# Side-chain swaps in a nanobody against an acylphosphatase

A phenylalanine stood out at this site on a Bacillota acylphosphatase, its ring presented by a β-strand beside a helix rich in charged residues. The binder was a nanobody, and both chains are numbered sequentially, without antibody numbering conventions.

Target sequence: MVLRYHMLVSGLVQGVGFRYFVWQNALRLHLTGWVKNLDSGDVELEAEGPADQLDTFIKQVEKGSRFSRVEFVKVDAIEPTHSHSFEILN

Starting nanobody: QVQLVESGGALVQPGGSLRLSCAASGFTVSTNDMRWYRQAPGKEREWVAGMYVGINHPSYEDSVKGRFTISRDDARNTVYLQMNSLKPEDTAVYYCNVYIGGSYWGQGTQVTVSS

The two are predicted to dock like this:
Amino acid sequence: MVLRYHMLVSGLVQGVGFRYFVWQNALRLHLTGWVKNLDSGDVELEAEGPADQLDTFIKQVEKGSRFSRVEFVKVDAIEPTHSHSFEILN
Amino acid sequence: QVQLVESGGALVQPGGSLRLSCAASGFTVSTNDMRWYRQAPGKEREWVAGMYVGINHPSYEDSVKGRFTISRDDARNTVYLQMNSLKPEDTAVYYCNVYIGGSYWGQGTQVTVSS
Repeated sequence: MVLRYHMLVSGLVQGVGFRYFVWQNALRLHLTGWVKNLDSGDVELEAEGPADQLDTFIKQVEKGSRFSRVEFVKVDAIEPTHSHSFEILN
Repeated sequence: QVQLVESGGALVQPGGSLRLSCAASGFTVSTNDMRWYRQAPGKEREWVAGMYVGINHPSYEDSVKGRFTISRDDARNTVYLQMNSLKPEDTAVYYCNVYIGGSYWGQGTQVTVSS
């Protein structure tokens, strides 16, 4: 069953390679969606795929990359869009 | 005012169990994402477990999966972390956390696992 999550990530997450970390993990897990920086300093993303892969993805986002510090991850289920790629939007 | 108060930390032997509590006020735990973090001496704070209202299951850091369980009691407005099969590497100050337009933390509770 394909699910789609919207996630908001707060902390030391911009300017530290975090969007590339997210993109790498999404590709490894065969997830589609996107990731972008917000003016607030947060990172916003959507990821779509099987539930098991999405659960693994949440774990990776919460851990963050070596140079990031993730303080919060907010996760909400949203309607799938049947996307075909994972992109960094900015 | 959003407040989080952790309790239940103690000194235990390896293999032991503890249940941590996070008493919340100023918001409702059942409608907000709740998380546990820990910080070991000389290390950065790390995520341990999350309970996300937008999805109907908790998530855990790999090293604690199967040993730790996050839960909540809506009537008491409290989140718990049940910790079983404790190991020396679980020694840390444990913090609960909520995101409500920003990050809120408790003062933490010390867990020490030592023989």

Binding was never measured; every structure and outcome here came from a computational prediction.

That phenylalanine, Phe72, belonged to the target strand running through Glu71, Val73, Lys74, Val75 and Ala77. The neighboring helix supplied Asp55, Ile58, Lys59 and Glu62. The nanobody met this surface with its three binding loops, CDR1 to CDR3, and part of its framework. Each mutant was built on the running best and compared with it.

## Gly54 to Met

When Gly54 to Met was modeled, the complex was destabilized. This CDR2 glycine had made a backbone-to-backbone hydrogen bond with target Ala77, and the mutant had no reliable placement. Such a bond needs no particular side chain, so the contacts alone did not explain the loss.

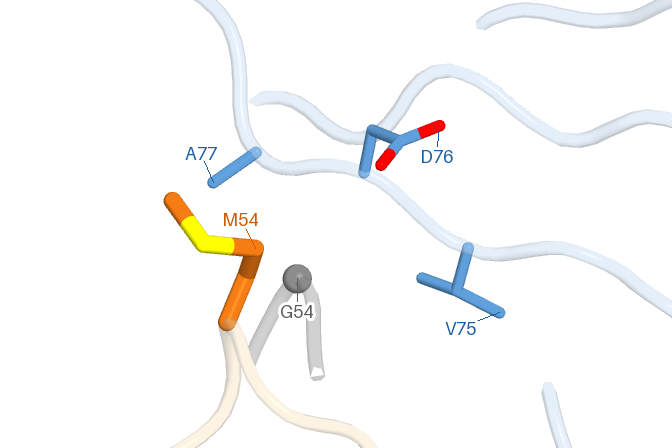
Gly54 to Met near target Val75, Asp76 and Ala77, with the old side chain gray, the new one orange and the target's residues blue. Here and below, any dashes link polar atoms that lie close in one sampled model; some don't hold up in repeat predictions, and the text doesn't count them.

## Arg35 to Thr

With Arg35 to Thr, the target was expected to be held more weakly. The CDR1 arginine had formed a salt bridge with target Glu62, hydrogen-bonded to the Glu71 backbone and leaned on Phe72. Threonine is short and uncharged, and the mutant's position became uncertain. In these surroundings, the arginine apparently supplied something that nothing else replaced.

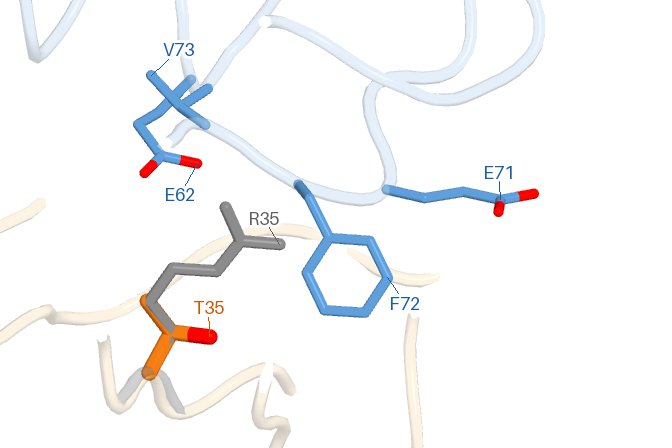
Arg35 to Thr, laid over the earlier pose, with target Glu62, Glu71, Phe72 and Val73.

## Asp33 to Trp

The Asp33 to Trp mutant was predicted to bind less tightly than the running best. The aspartate, in CDR1, had only grazed target Val73, Lys74 and Val75. No dependable complex emerged with tryptophan, whose rigid double ring may have been too bulky so near the strand.

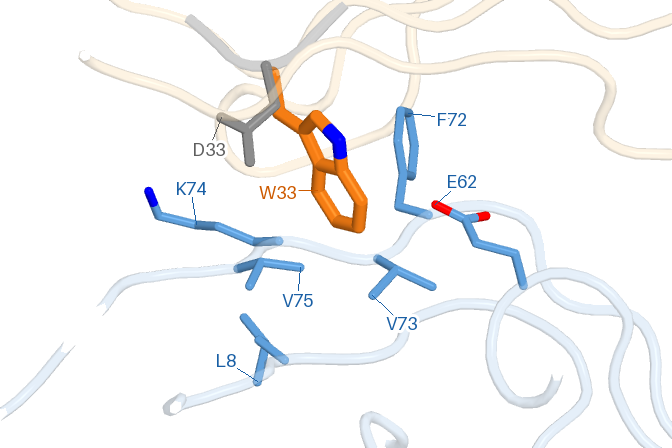
Asp33 to Trp, laid over the earlier pose, with target Val73, Lys74 and Val75.

## Tyr52 to Lys

Per the model, Tyr52 to Lys probably impaired recognition of the target. This CDR2 tyrosine had rested against target Ile58 and Val75 and hydrogen-bonded to Glu62. Lysine could in principle pair with that glutamate, but it offers no broad face to cover hydrophobic residues, and the mutant found no convincing fit.

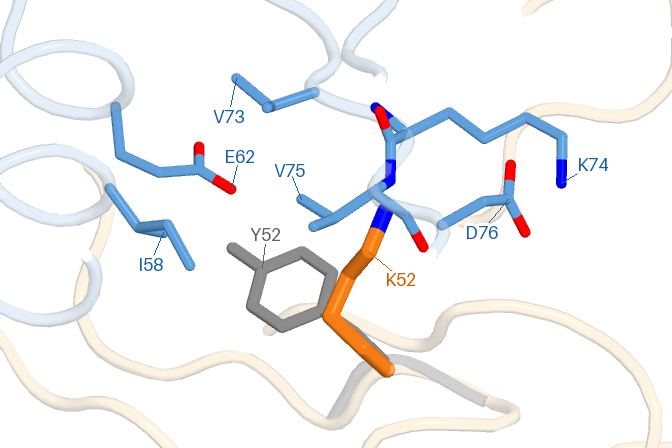
Tyr52 to Lys, laid over the earlier pose, with target Ile58, Glu62 and Val75.

## Asn97 to Gly

Given Asn97 to Gly, the binder was predicted to bind better, and this mutant became the running best. At the base of CDR3, asparagine had brushed target Glu71, whereas glycine brushed Phe72. Elsewhere, binder Asp33 came to rest against target Lys74. Removing the side chain may have let the nanobody settle more comfortably along the strand.

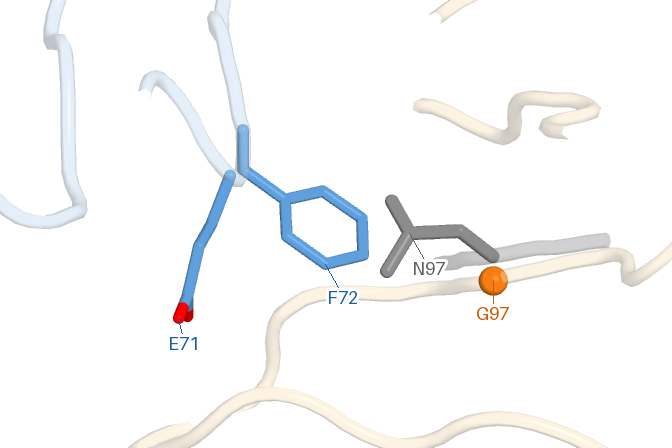
Asn97 to Gly beside target Glu71 and Phe72.

## Asp33 to Gln and Arg35 to Thr

My read on Asp33 to Gln with Arg35 to Thr was a probable gain in predicted affinity, and both swaps were carried forward. Asp33 had by then been hydrogen-bonding to the target's Val75 backbone. Gln33 bonded to the backbone of both Val73 and Val75, still lying against Lys74. Thr35 kept contact with Phe72 but gave up the arginine's salt bridge to Glu62 and its bond to the Val73 backbone.

Binder Tyr99 gained contact with target Lys74, while Tyr52 lost its bond to Glu62 and Ile55 drew away from Val75. A glutamine amide can both donate and accept hydrogen bonds, which suits a strand edge, so it may have taken over part of the arginine's job. Neither swap could be credited alone, and Gly97 was also new since Thr35 was first tried.

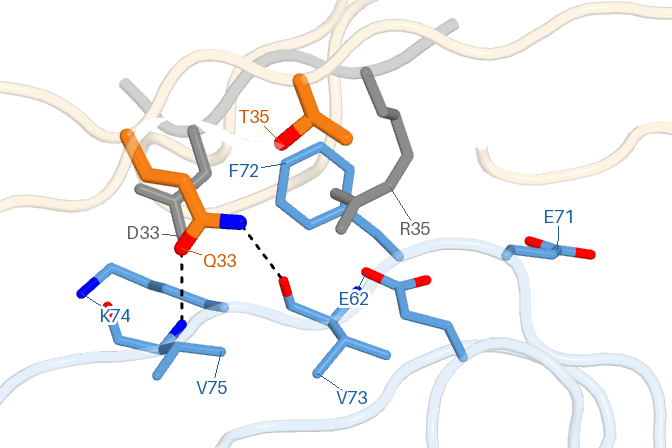
Asp33 to Gln and Arg35 to Thr with target Glu62 and Glu71 through Val75.

## Tyr52 to Val

Modeling Tyr52 to Val destabilized the complex severely, leaving no trustworthy arrangement. The tyrosine had still been covering target Ile58 and Val75. Valine is hydrophobic too, but was probably too short to span the gap between helix and strand.

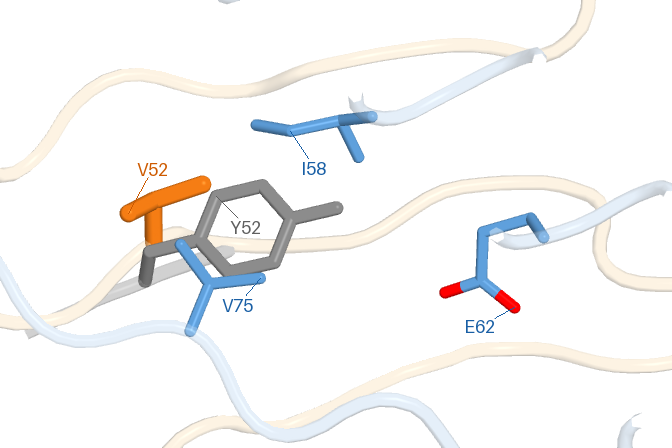
Tyr52 to Val, laid over the earlier pose, with target Ile58, Glu62 and Val75.

## Ser59 to Trp

Adopting Ser59 to Trp was predicted to weaken the hold on the target. The CDR2 serine had lightly touched target Asp55, Ile58 and Lys59. Tryptophan pressed against Tyr5, Asp55, Ile58 and Val75 and hydrogen-bonded to Asp55. However, the binder's framework lost the salt bridge from Glu44 to target Arg69 and the hydrogen bond from Trp47 to target Glu62. The large ring may have won its local contacts by shifting the whole nanobody.

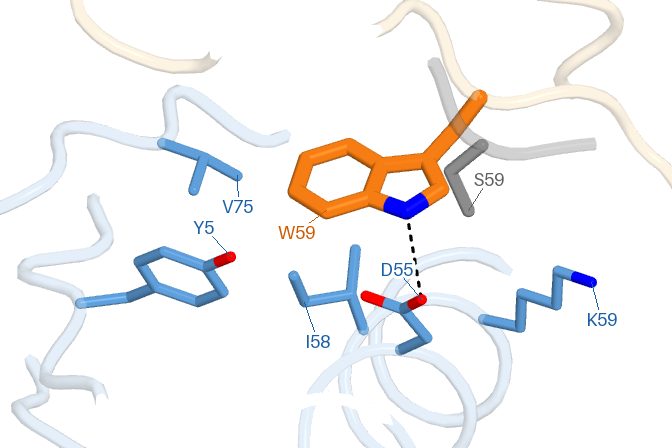
Ser59 to Trp among target Tyr5, Asp55, Ile58, Lys59 and Val75.

## Tyr52 to Asn

The Tyr52 to Asn mutant was expected to bind far less tightly than the running best, and could not be placed with confidence. A small polar amide was presumably a poor substitute for the ring lying across target Ile58 and Val75.

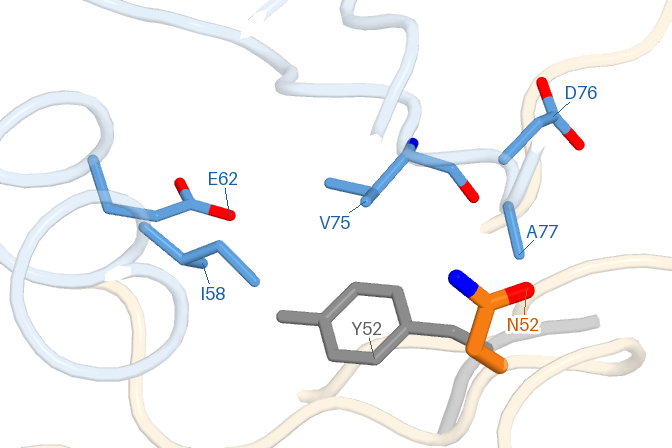
Tyr52 to Asn, laid over the earlier pose, with target Ile58, Glu62 and Val75.

## Gln33 to Asn and Ile55 to Val

According to the model, Gln33 to Asn with Ile55 to Val probably impaired recognition badly, and no clear binding mode remained. Each swap removed one carbon. Asparagine may have fallen short of the target backbone at Val73 and Val75, or valine may have lost the CDR2 isoleucine's contact with target Tyr5. The pairing left the cause unresolved.

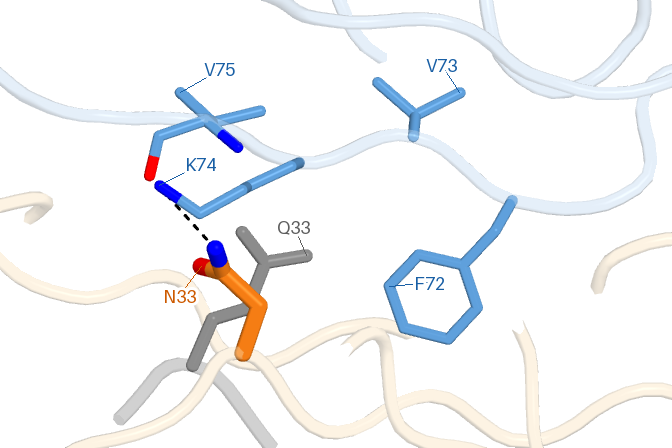
Gln33 to Asn beside target Phe72, Val73, Lys74 and Val75.

## Ile55 to Leu and Tyr99 to Phe

Given Ile55 to Leu and Tyr99 to Phe, the binder was predicted to bind much worse. Leu55 kept contact with target Tyr5 and added Val75, and binder Tyr52 regained its bond to Glu62. In CDR3, Phe99 lay against target Leu8, Phe72 and Lys74 as tyrosine had, but lacked the hydroxyl that had bonded to Asp42. That missing bond was the likeliest cause, although the leucine could not be cleared.

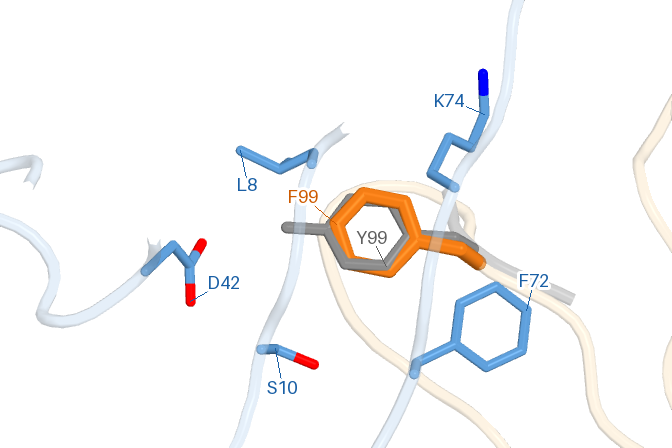
Tyr99 to Phe among target Leu8, Ser10, Asp42, Phe72 and Lys74.

## Tyr52 to Arg

I read Tyr52 to Arg as a large loss in predicted affinity, with no settled docking position. Arginine has length and a flat end, but its charge probably suited target Ile58 and Val75 poorly. As with lysine, the nearby Glu62 did not rescue a positive side chain.

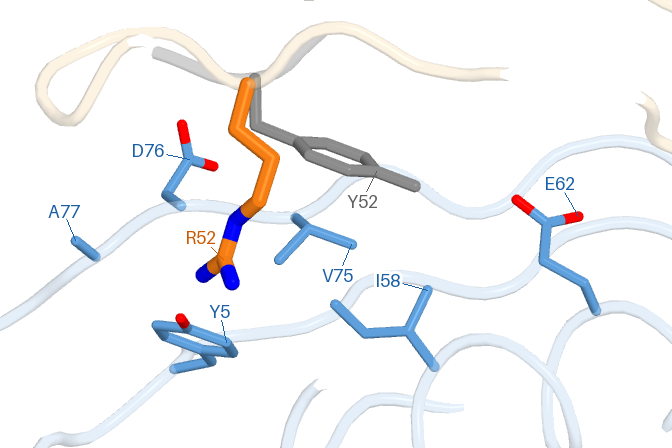
Tyr52 to Arg, laid over the earlier pose, with target Ile58, Glu62 and Val75.

## Gly97 to Ile and Tyr99 to Phe

When Gly97 to Ile and Tyr99 to Phe were modeled together, the complex was strongly destabilized. Ile97 made firmer contact with target Phe72 than glycine had, but binder Thr35 lost its own contact with that ring. Phe99 again kept its packing and dropped the bond to target Asp42. New hydrogen bonds, from binder Tyr52 to Glu62 and between the backbones of binder Val53 and target Ala77, did not compensate. Crowding at 97, the missing hydroxyl or both could have been responsible.

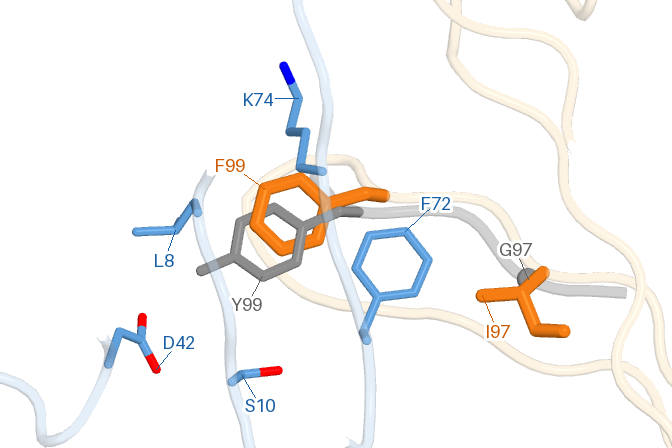
Gly97 to Ile and Tyr99 to Phe with target Leu8, Ser10, Asp42, Phe72 and Lys74.

## Gly54 to Met

With Gly54 to Met, the target was now expected to be held more tightly, and the mutant became the running best. Methionine only skimmed target Ala77, as glycine had, but neighboring Ile55 recovered its contact with target Val75. The effect may therefore have been indirect, through the shape of CDR2. This swap had been unfavorable in the starting design, where Gly54 still bonded to the Ala77 backbone, so its value evidently depended on the intervening changes.

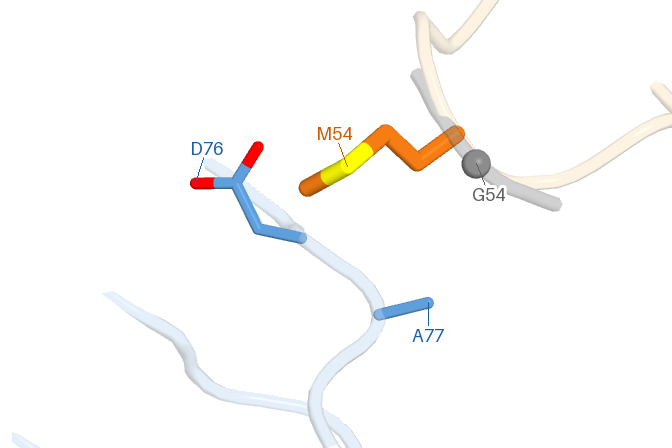
Gly54 to Met near target Asp76 and Ala77.

## Thr35 to Arg and Gly97 to Asn

The mutant combining Thr35 to Arg and Gly97 to Asn was predicted to bind far less tightly than the running best. These swaps restored the starting residues at two positions touching target Phe72, yet no credible complex resulted. With Gln33 and Met54 present, the larger side chains may no longer have fitted, though their separate effects were unknown.

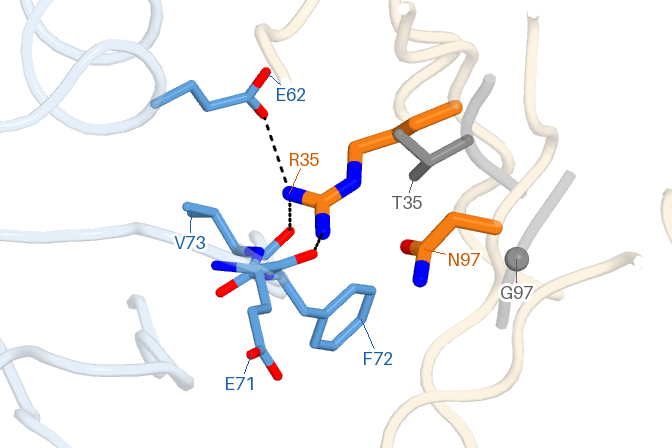
Thr35 to Arg and Gly97 to Asn with target Glu62, Glu71, Phe72 and Val73.

## Pro58 to Thr

Per the model, Pro58 to Thr probably left recognition about the same, and the swap was not kept. Neither residue at this CDR2 position touched the target consistently. Binder Gln33 gained contact with target Phe72, and Tyr52 engaged Ile58 and Glu62, without any clear benefit.

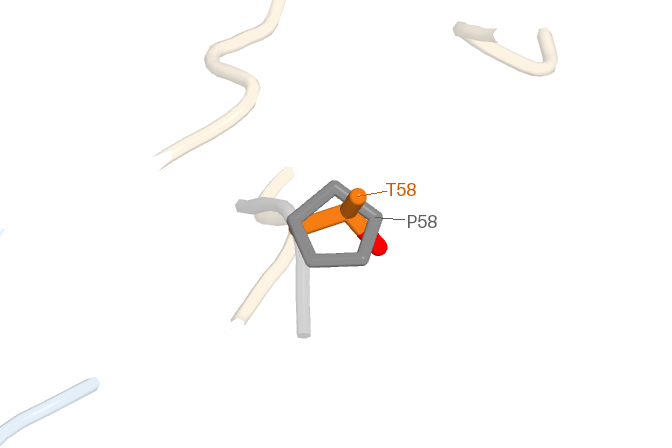
Pro58 to Thr, with no target residue close enough to be drawn.

## Gly97 to Arg

Given Gly97 to Arg, the binder was predicted to bind far worse. Glycine had sat lightly beside target Phe72, and with arginine the nanobody had no well-defined position. Although target Glu71 offered an opposite charge nearby, there was probably too little room for a long side chain.

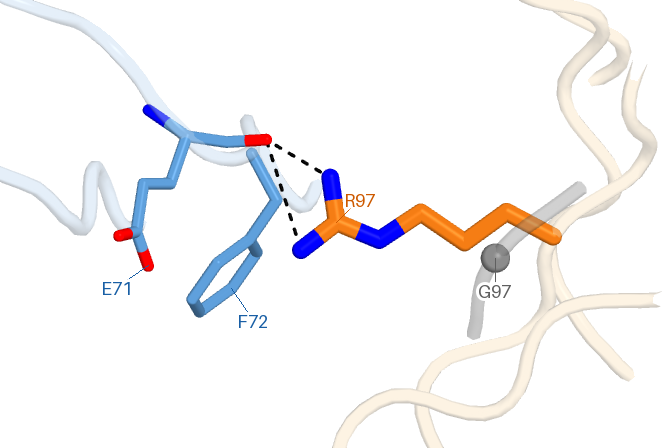
Gly97 to Arg beside target Glu71 and Phe72.

## What the target wanted

The overall best design carried Asp33 to Gln, Arg35 to Thr, Gly54 to Met and Asn97 to Gly. Its modeled interface was confident, and it was predicted to bind far better than the start.

Final nanobody: QVQLVESGGALVQPGGSLRLSCAASGFTVSTNQMTWYRQAPGKEREWVAGMYVMINHPSYEDSVKGRFTISRDDARNTVYLQMNSLKPEDTAVYYCGVYIGGSYWGQGTQVTVSS

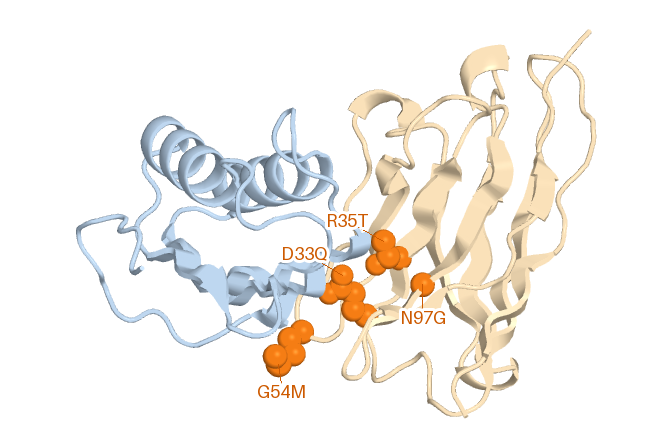
The final complex, with the target pale blue, the binder pale orange and the side chains changed from the start as orange spheres.

The predictions favored a binder that followed the target's strand edge, with glutamine at 33 bonding to the Val73 and Val75 backbone. Alongside that glutamine, they favored small residues near target Phe72: threonine at 35 and glycine at 97. Binder Tyr37, Tyr99, Ser103 and Trp105 also surrounded that ring.

Tyrosine was preferred at 52, over target Val75, and apparently at 99, where its hydroxyl reached target Asp42. Isoleucine at 55 covered target Tyr5 and Val75, while methionine at 54 helped only after the other swaps. Polar contacts that were never directly varied completed the interface: binder Tyr37 and Trp47 with target Glu62, His57 with Asp55, Glu44 with Arg69, and Asp62 with Lys59.

The predictions argued against short or charged replacements at 52, tryptophan at 33 or 59, bulk at 97 and, less certainly, removing the hydroxyl at 99. They also warned against trusting added contacts alone, or assuming that a swap would behave the same way once its neighbors had changed.